Editing a nanobody against a bacterial Ogr/Delta-type zinc finger protein

The target is a bacterial zinc finger Ogr/Delta-type domain-containing protein: MTQEQGPVCPHCNENLQPFELPDNTGWETGFQLACFNDECPYFVRGWEHMQEKYAVKASYRYRVDPTSGKASPLAVWSTDAIKDRILDANVSADSDDTPDDGSSS

The starting nanobody, numbered sequentially rather than by an antibody scheme: EVQLVESGGGVVQPGGSLRLSCVASRIDVVLLYVAWYRQTPGNQRDWLATINIFGRTRYADSVKGRFTVSRDNAKNTVYLQMNSLRPEDTALYYCRDLNRNYWGQGTLVTVSS

Computed backbone of the complex, before any changes:
């Protein structure tokens, strides 16, 4: 009846989070799933990998296309990169109406 | 500030080949999630191909097998190699950074019969 299990990161076992894509990206959906755990071994090792291979200060996160199930890296230039596009769990998972209120203080 | 500049467009006969370049400035190209698009007059931009930070690629079915994306980090450039060109490939071609949603200015490809 209830689907309690969402997709998880194979590297850290945390739930993947949806984040918004720009329009018209060749994916079938307007979002993708990624691991935003800052302690994920894939993300942590990525800093060293990118520095060694490309001499740049960057990393990547585990990303999955929800339609195909295929994984690909999501390049990030800082710990906070792309987090502003995470679809808000309070909005999507929780219908608690906390207003962005221009009418009450 | 990131800038992308496309070049390499031109006029080519059907069955010919052309290589487009997308030169990035002010950022290492390996940090970009680069995609190629094309646009014909009166239509939306069509996605063609994407290359990720590890060099793995995706292609639209309409170009799979004829177009190849590659990257040269030393030249800070992503390429679109277009083979077996057809008149319907005539379009303005763009590169785009999917992470920052930034577009280049476009380069025109004309395949004349």
């Amino acid at each position: 009846m209830t689907q309690e299990q969402g997709p998880v990161c194979p590297h850290c076992n945390e739930n993947l989070q949806p984040f918004e894509l720009p329009d018209n990206t060749g994916w079938e959906t307007g979002f993708q799933l990624a691991c935003f755990n800052d302690e994920c071994p894939y993300f942590v090792r990525g800093w060293e990998h990118m520095q060694e291979k490309y001499a740049v200060k960057a990393s990547y996160r585990y990303r999955v296309d929800p339609t195909s199930g295929k994984a690909s890296p999501l390049a990030v230039w800082s710990t906070d990169a792309i987090k502003d596009r995470i679809l808000d769990a309070n909005v999507s998972a929780d219908s608690d109406d906390t207003p962005d209120d221009g009418s009450s203080s | 500030e990131v800038q992308l500049v496309e070049s390499g467009g031109g006029v080519v006969q059907p069955g010919g080949s052309l290589r487009l370049s997308c030169v990035a400035s002010r950022i290492d190209v390996v940090l970009l999630y680069v995609a190629w698009y094309r646009q014909t007059p009166g239509n939306q931009r069509d996605w063609l191909a994407t290359i990720n930070i590890f060099g793995r690629t995706r292609y639209a079915d309409s170009v799979k097998g004829r177009f190849t994306v590659s990257r040269d980090n030393a030249k800070n450039t992503v390429y679109l190699q277009m083979n077996s060109l057809r008149p319907e490939d005539t379009a303005l071609y763009y590169c785009r950074d999917l992470n920052r949603n930034y577009w280049g200015q476009g380069t025109l490809v004309t395949v004349s019969s």

Every structure and binding outcome here is a computer prediction, and none has been measured in the laboratory.

Variant 1. We begin with R96Y, which trades a positive charge for an aromatic ring in the binder's CDR3. The starting design, our first incumbent or running best, has no reliable placement on the target, so we cannot say what R96 touches. Predicted affinity decreases. The variant has no reliable placement either, which leaves us without a structural explanation.

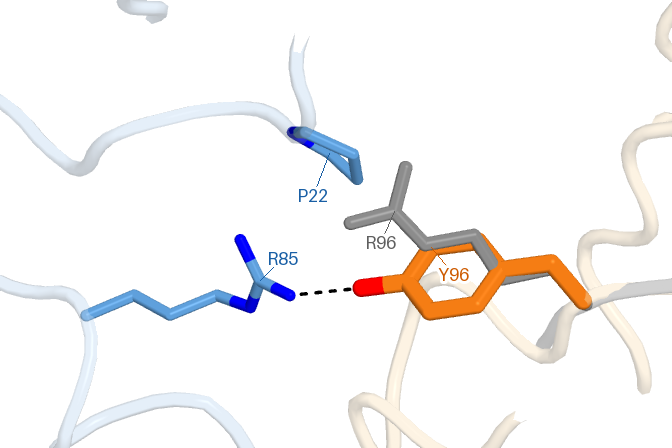
R96Y near target P22 and R85, with the old binder laid onto the new pose, the old side chain in gray, the new one in orange and target residues in blue. Dashes in these pictures mark polar contacts in a single prediction; some don't hold up in repeat predictions, and the text doesn't count them.

Variant 2. N101W puts a large ring in place of a small amide in CDR3, again at a position with no known partners. The result is a decrease in predicted affinity. Tryptophan offers plenty of surface to bury, but the model still cannot settle on how the proteins meet.

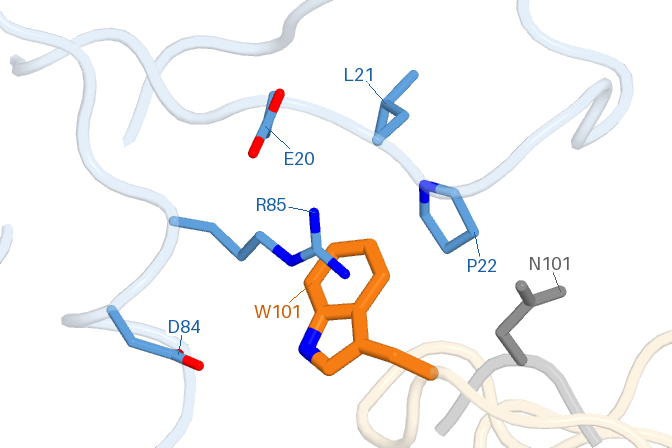
N101W with target E20, L21, P22, D84 and R85.

Variant 3. Moving to CDR2, R58V replaces a long, charged side chain, whose contacts are undefined, with a short, branched hydrocarbon. Predicted affinity goes down, and the binding arrangement remains uncertain.

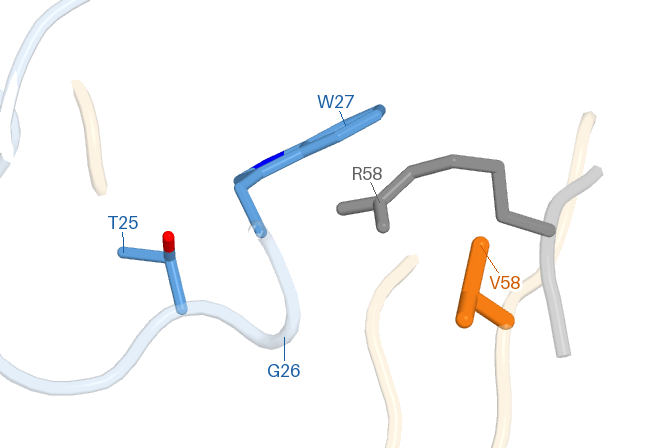
R58V with target T25, G26 and W27.

Variant 4. R58T tries a side chain shaped like valine but bearing a hydroxyl, at the same unplaced arginine. Here too predicted affinity decreases, and no dependable complex emerges. Since both a polar and a nonpolar replacement lose ground, arginine's length or charge may matter.

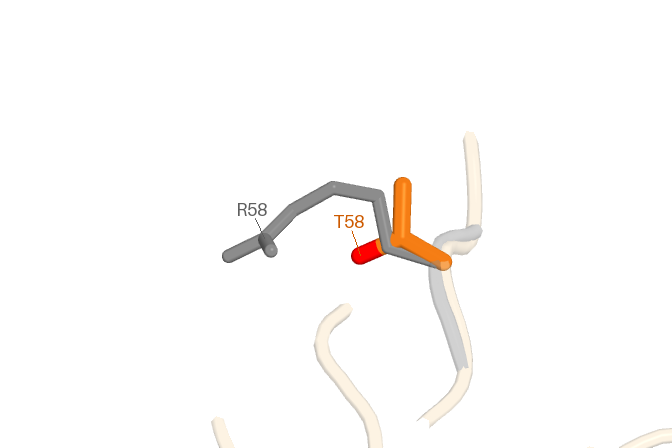
R58T, with the old binder laid onto the new pose and no target residue close enough to be drawn.

Variant 5. In CDR1, Y33S removes the ring from a tyrosine with no assignable contacts, keeping a hydroxyl on a much shorter side chain. Predicted affinity falls. With the docking still unresolved, we cannot tell why.

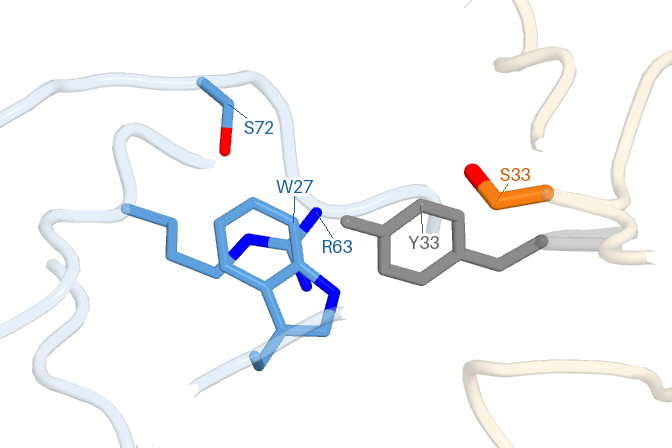
Y33S with target W27, R63 and S72.

Variant 6. Y33E gives the same tyrosine position, its partners still unknown, a negative charge. Predicted affinity increases sharply, and the complex now takes on a well-defined arrangement. Binder E33 forms a salt bridge with R63, on a strand of the target. Serine also removed the ring and brought no benefit, so the likely cause is the carboxylate, which may anchor the nanobody by pairing with that arginine. Y33E becomes the incumbent.

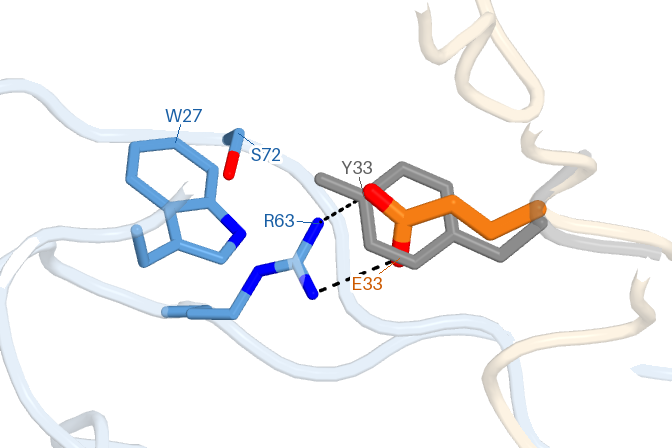
Y33E with target W27, R63 and S72.

Variant 7. Next is R100W in CDR3, where the arginine rests against W77 in a target loop. Predicted affinity decreases. The new tryptophan still lies against target W77, and binder F54 picks up target H49, but binder L31 loses target V56 and binder N99 loses W77. The bulky ring may disturb its neighbors, and it gives up the positive charge that can interact favorably with an aromatic face.

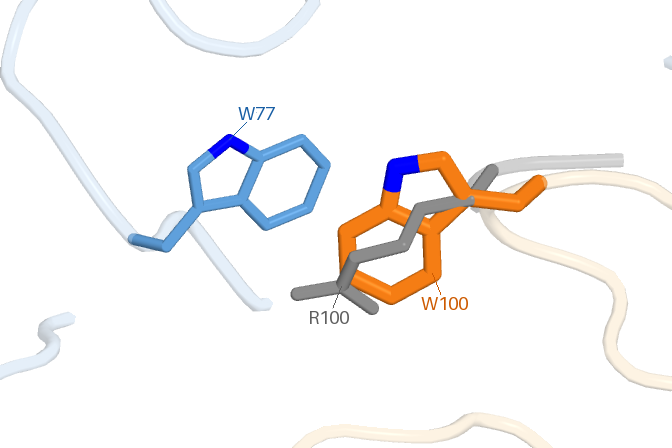
R100W with target W77.

Variant 8. F54L swaps an aromatic side chain for an aliphatic one in CDR2, where the phenylalanine sits against the target strand residues Y60 and P73. We see predicted affinity drop. Leucine keeps only P73, and the neighboring binder residue I53 also loses its contact with target Y60. Perhaps the branched side chain unsettles the way this loop meets the strands.

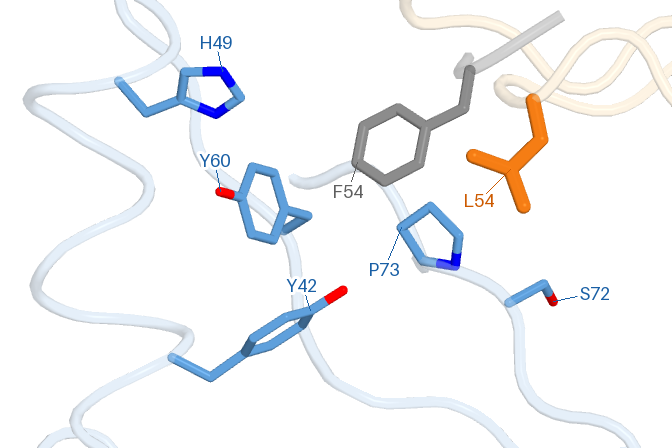
F54L with target Y42, H49, Y60, S72 and P73.

Variant 9. F54S cuts that same phenylalanine, with its contacts to target Y60 and P73, down to a small polar residue. Predicted affinity is essentially unchanged, and the incumbent stays. Serine, like leucine, touches only P73, but this time binder I53 holds on to Y60. So the ring appears dispensable, and leucine's cost may have come from its effect on I53.

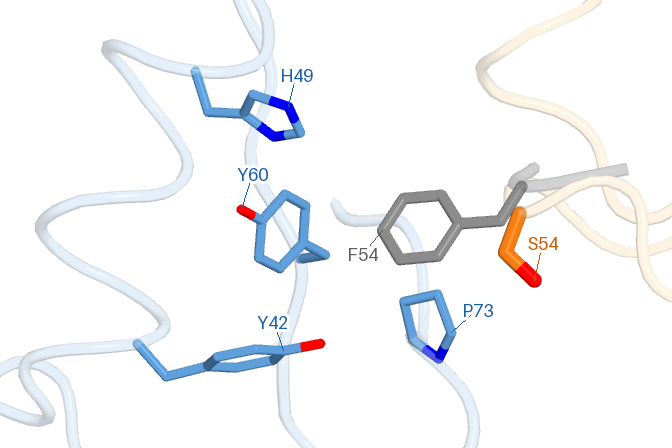
F54S with target Y42, H49, Y60 and P73.

Variant 10. R100I returns to the CDR3 arginine that leans on target W77 and substitutes a shorter hydrophobic residue. This lowers predicted affinity. Isoleucine leaves W77 and only grazes target P22, while binder F54 gains target H49. With tryptophan also faring worse, the position seems to favor arginine's combination of reach, flexibility and charge.

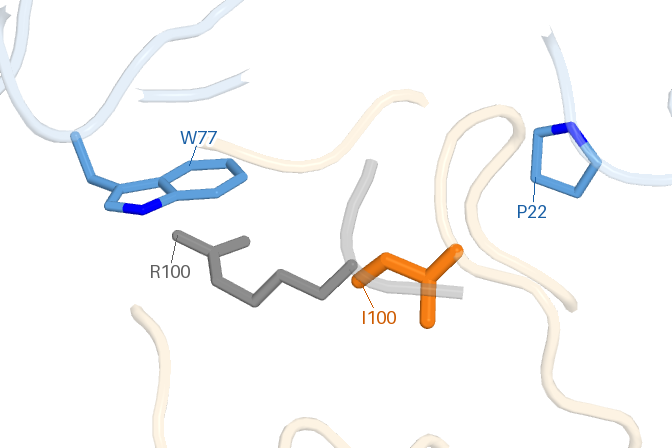
R100I with target P22 and W77.

Variant 11. D28R reverses a charge in CDR1, where the aspartate is in contact with V56 of a target loop. Predicted affinity increases. Arginine touches the same valine, so the contacts do not explain the gain. Its longer hydrocarbon stem may suit that nonpolar neighbor better than a short carboxylate does, or the charge itself may help. We carry D28R forward together with Y33E.

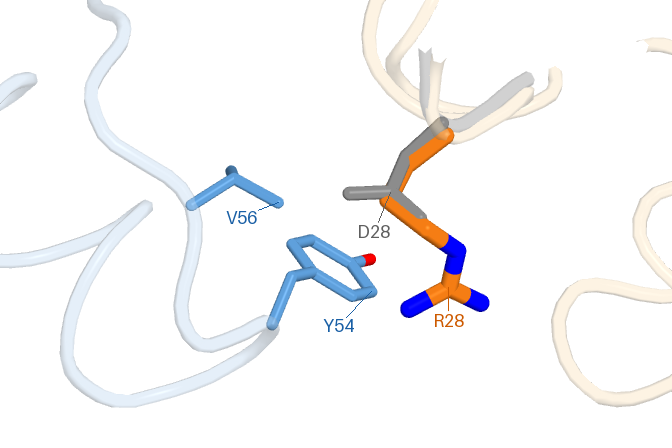
D28R with target Y54 and V56.

Variant 12. R56E is the opposite reversal, in CDR2, at an arginine that only brushes target A71. There is a large increase in predicted affinity. Yet glutamate makes just glancing contacts with target A71, S72 and P73, too little to account for it. One possibility is electrostatic: target K70 adjoins this stretch, and an acid may be more comfortable near it than another positive charge. The incumbent now carries D28R/Y33E/R56E.

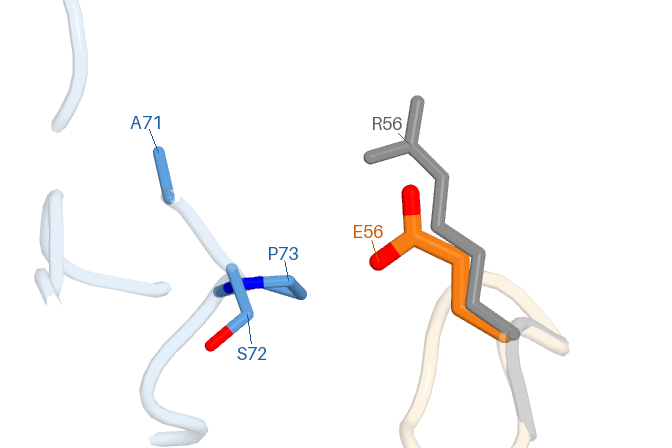
R56E with target A71, S72 and P73.

Variant 13. We revisit R58V, now in a defined complex. The CDR2 arginine hydrogen-bonds to the backbone of target T25 and G26 and lies against target W27. Predicted affinity decreases steeply. Valine has no stable contact with the target, and a new one between binder V30 and target V56 does not compensate. Arginine probably does two jobs here, donating hydrogen bonds to the loop and covering a ring, and valine is too short and nonpolar to take them over.

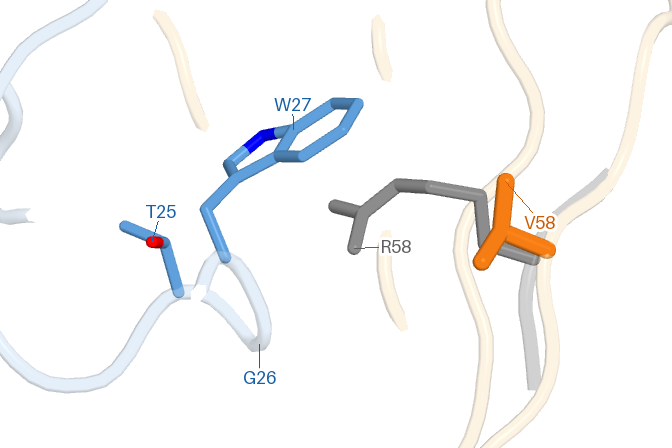
R58V with target T25, G26 and W27.

Variant 14. R100I is also repeated on the new incumbent, in which the arginine still contacts target W77. Once more, predicted affinity decreases. Isoleucine just skims target P22, and binder N99 loses W77 as well, although binder L98 settles against target T25. The same result in two backgrounds strengthens the inference that arginine helps hold CDR3 on that tryptophan.

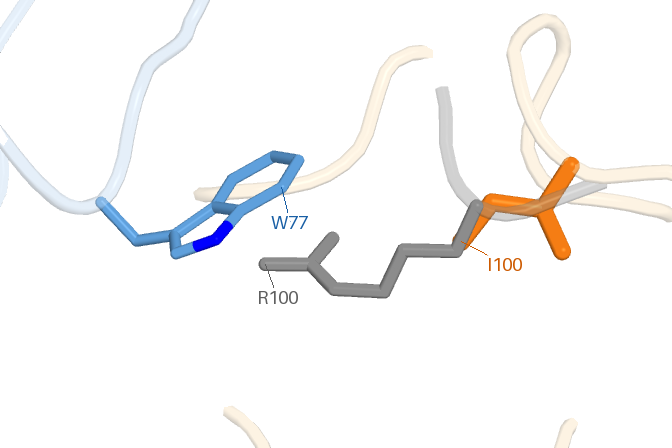
R100I with target W77.

Variant 15. N52E lengthens a CDR2 side chain and makes it acidic, where the asparagine nestles against target P73. Predicted affinity declines. That happens even though E52, in place of the P73 contact, forms a salt bridge with target R63, binder E56 forms another with target K70, and binder F54 reaches target H49. Target R63 already had a partner in binder E33, so a second acid may add repulsion and a cost of shedding water while sacrificing a snug fit. Extra salt bridges need not make a better design.

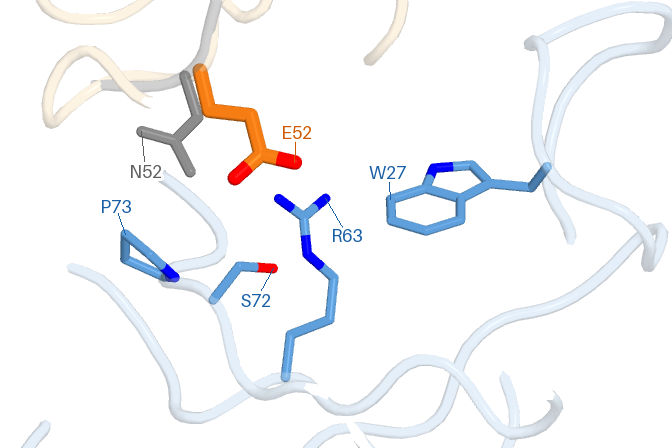
N52E with target W27, R63, S72 and P73.

Variant 16. L98A trims a CDR3 leucine that is only in light contact with target P22 and T25. Predicted affinity is lower. Alanine keeps those faint contacts, but the surroundings of target W77 change: binder N99 lets go of it, while binder I27, L31 and L32 come into contact. Leucine may therefore matter more for shaping the binder's loops than for touching the target.

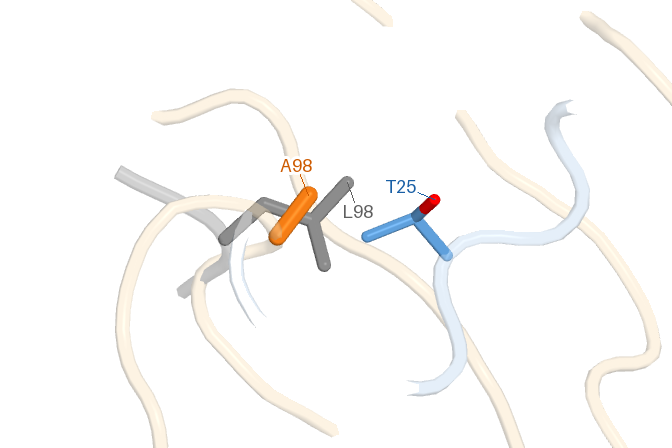
L98A with target T25.

Variant 17. N99D changes an amide to an acid of nearly the same shape in CDR3. The asparagine fits against target W77 and I82, and the binder backbone here hydrogen-bonds to target R85. Predicted affinity decreases by a wide margin. Aspartate keeps W77 and the backbone bond but loses I82, and it makes no salt bridge with R85. The likely problem is an unpaired charge pressed against hydrophobic side chains.

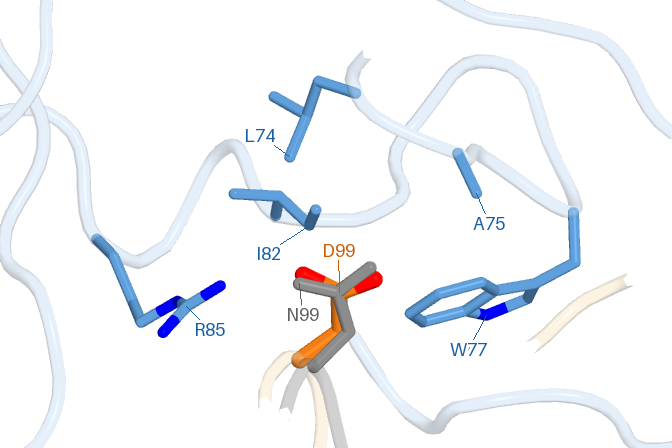
N99D with target L74, A75, W77, I82 and R85.

Variant 18. N52S shortens the CDR2 asparagine that rests on target P73, while keeping it neutral and polar. The decrease in predicted affinity is large. Serine makes no lasting contact with the target, presumably because it cannot reach the proline. Taken with the glutamate result, this suggests the site calls for asparagine's size and neutrality.

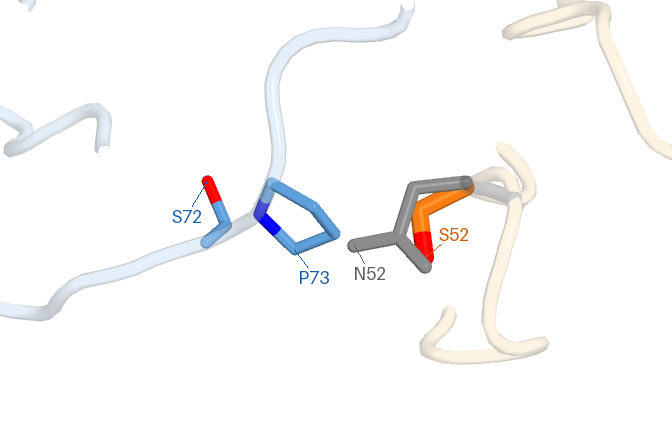
N52S with target S72 and P73.

Variant 19. R28K exchanges one long, positive side chain for another in CDR1. In the incumbent, this arginine lies against target V56 and also hydrogen-bonds to the backbone of target Y54. Predicted affinity stays about level, so we keep arginine. Lysine retains V56 without the hydrogen bond, which suggests that the bond contributes little and that the shared length or charge is what counts.

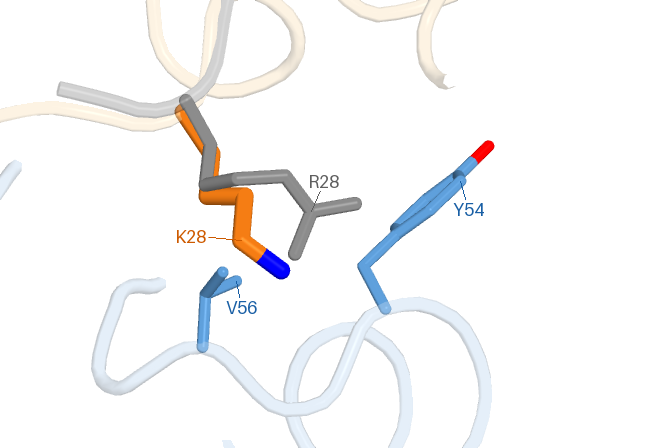
R28K with target Y54 and V56.

The best design overall is D28R/Y33E/R56E, with a confidently modelled interface and a predicted affinity far above that of the start: EVQLVESGGGVVQPGGSLRLSCVASRIRVVLLEVAWYRQTPGNQRDWLATINIFGETRYADSVKGRFTVSRDNAKNTVYLQMNSLRPEDTALYYCRDLNRNYWGQGTLVTVSS

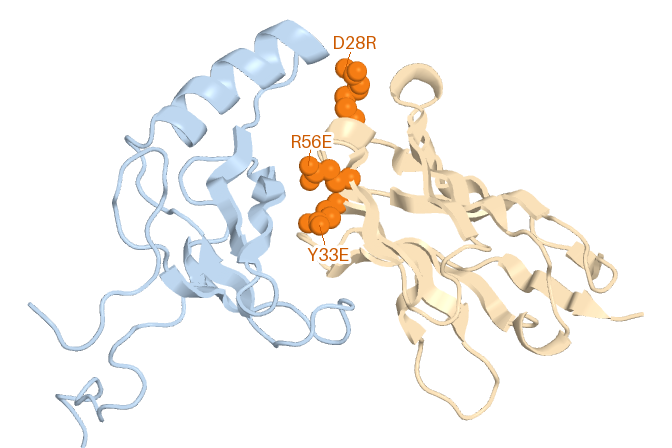
The whole final complex, with the target in pale blue, the binder in pale orange and the side chains changed by D28R/Y33E/R56E as orange spheres.

So what does this target want from a binder? The predictions favor an acid at binder position 33 to pair with target R63, glutamate over arginine at 56 beside the target's A71 to P73 strand, and a long, positive side chain at 28 against target V56. They favor arginine at binder 58 for the target's T25 to W27 loop and at 100 for target W77. They also favor neutral asparagines at binder 52, against target P73, and at 99, against target W77 and I82, with leucine kept at 98.

Binder I53, against target Y60, P73 and A75, looks worth preserving, though it is never edited directly, while its neighbor at 54 tolerates serine better than leucine. In the final model, binder V30 and L31 cover target Y54, V56 and A58, and binder R96 and the framework residues Y37, R45 and W47 hold the target's D23 to G26 loop, but no variant tests those side chains in a defined complex.

The predictions argue against shortening binder 52, 58 or 98, putting a hydrophobic residue at 100, adding a second acid at 52 for target R63, or placing an acid at 99 beside the target's hydrophobic W77 and I82.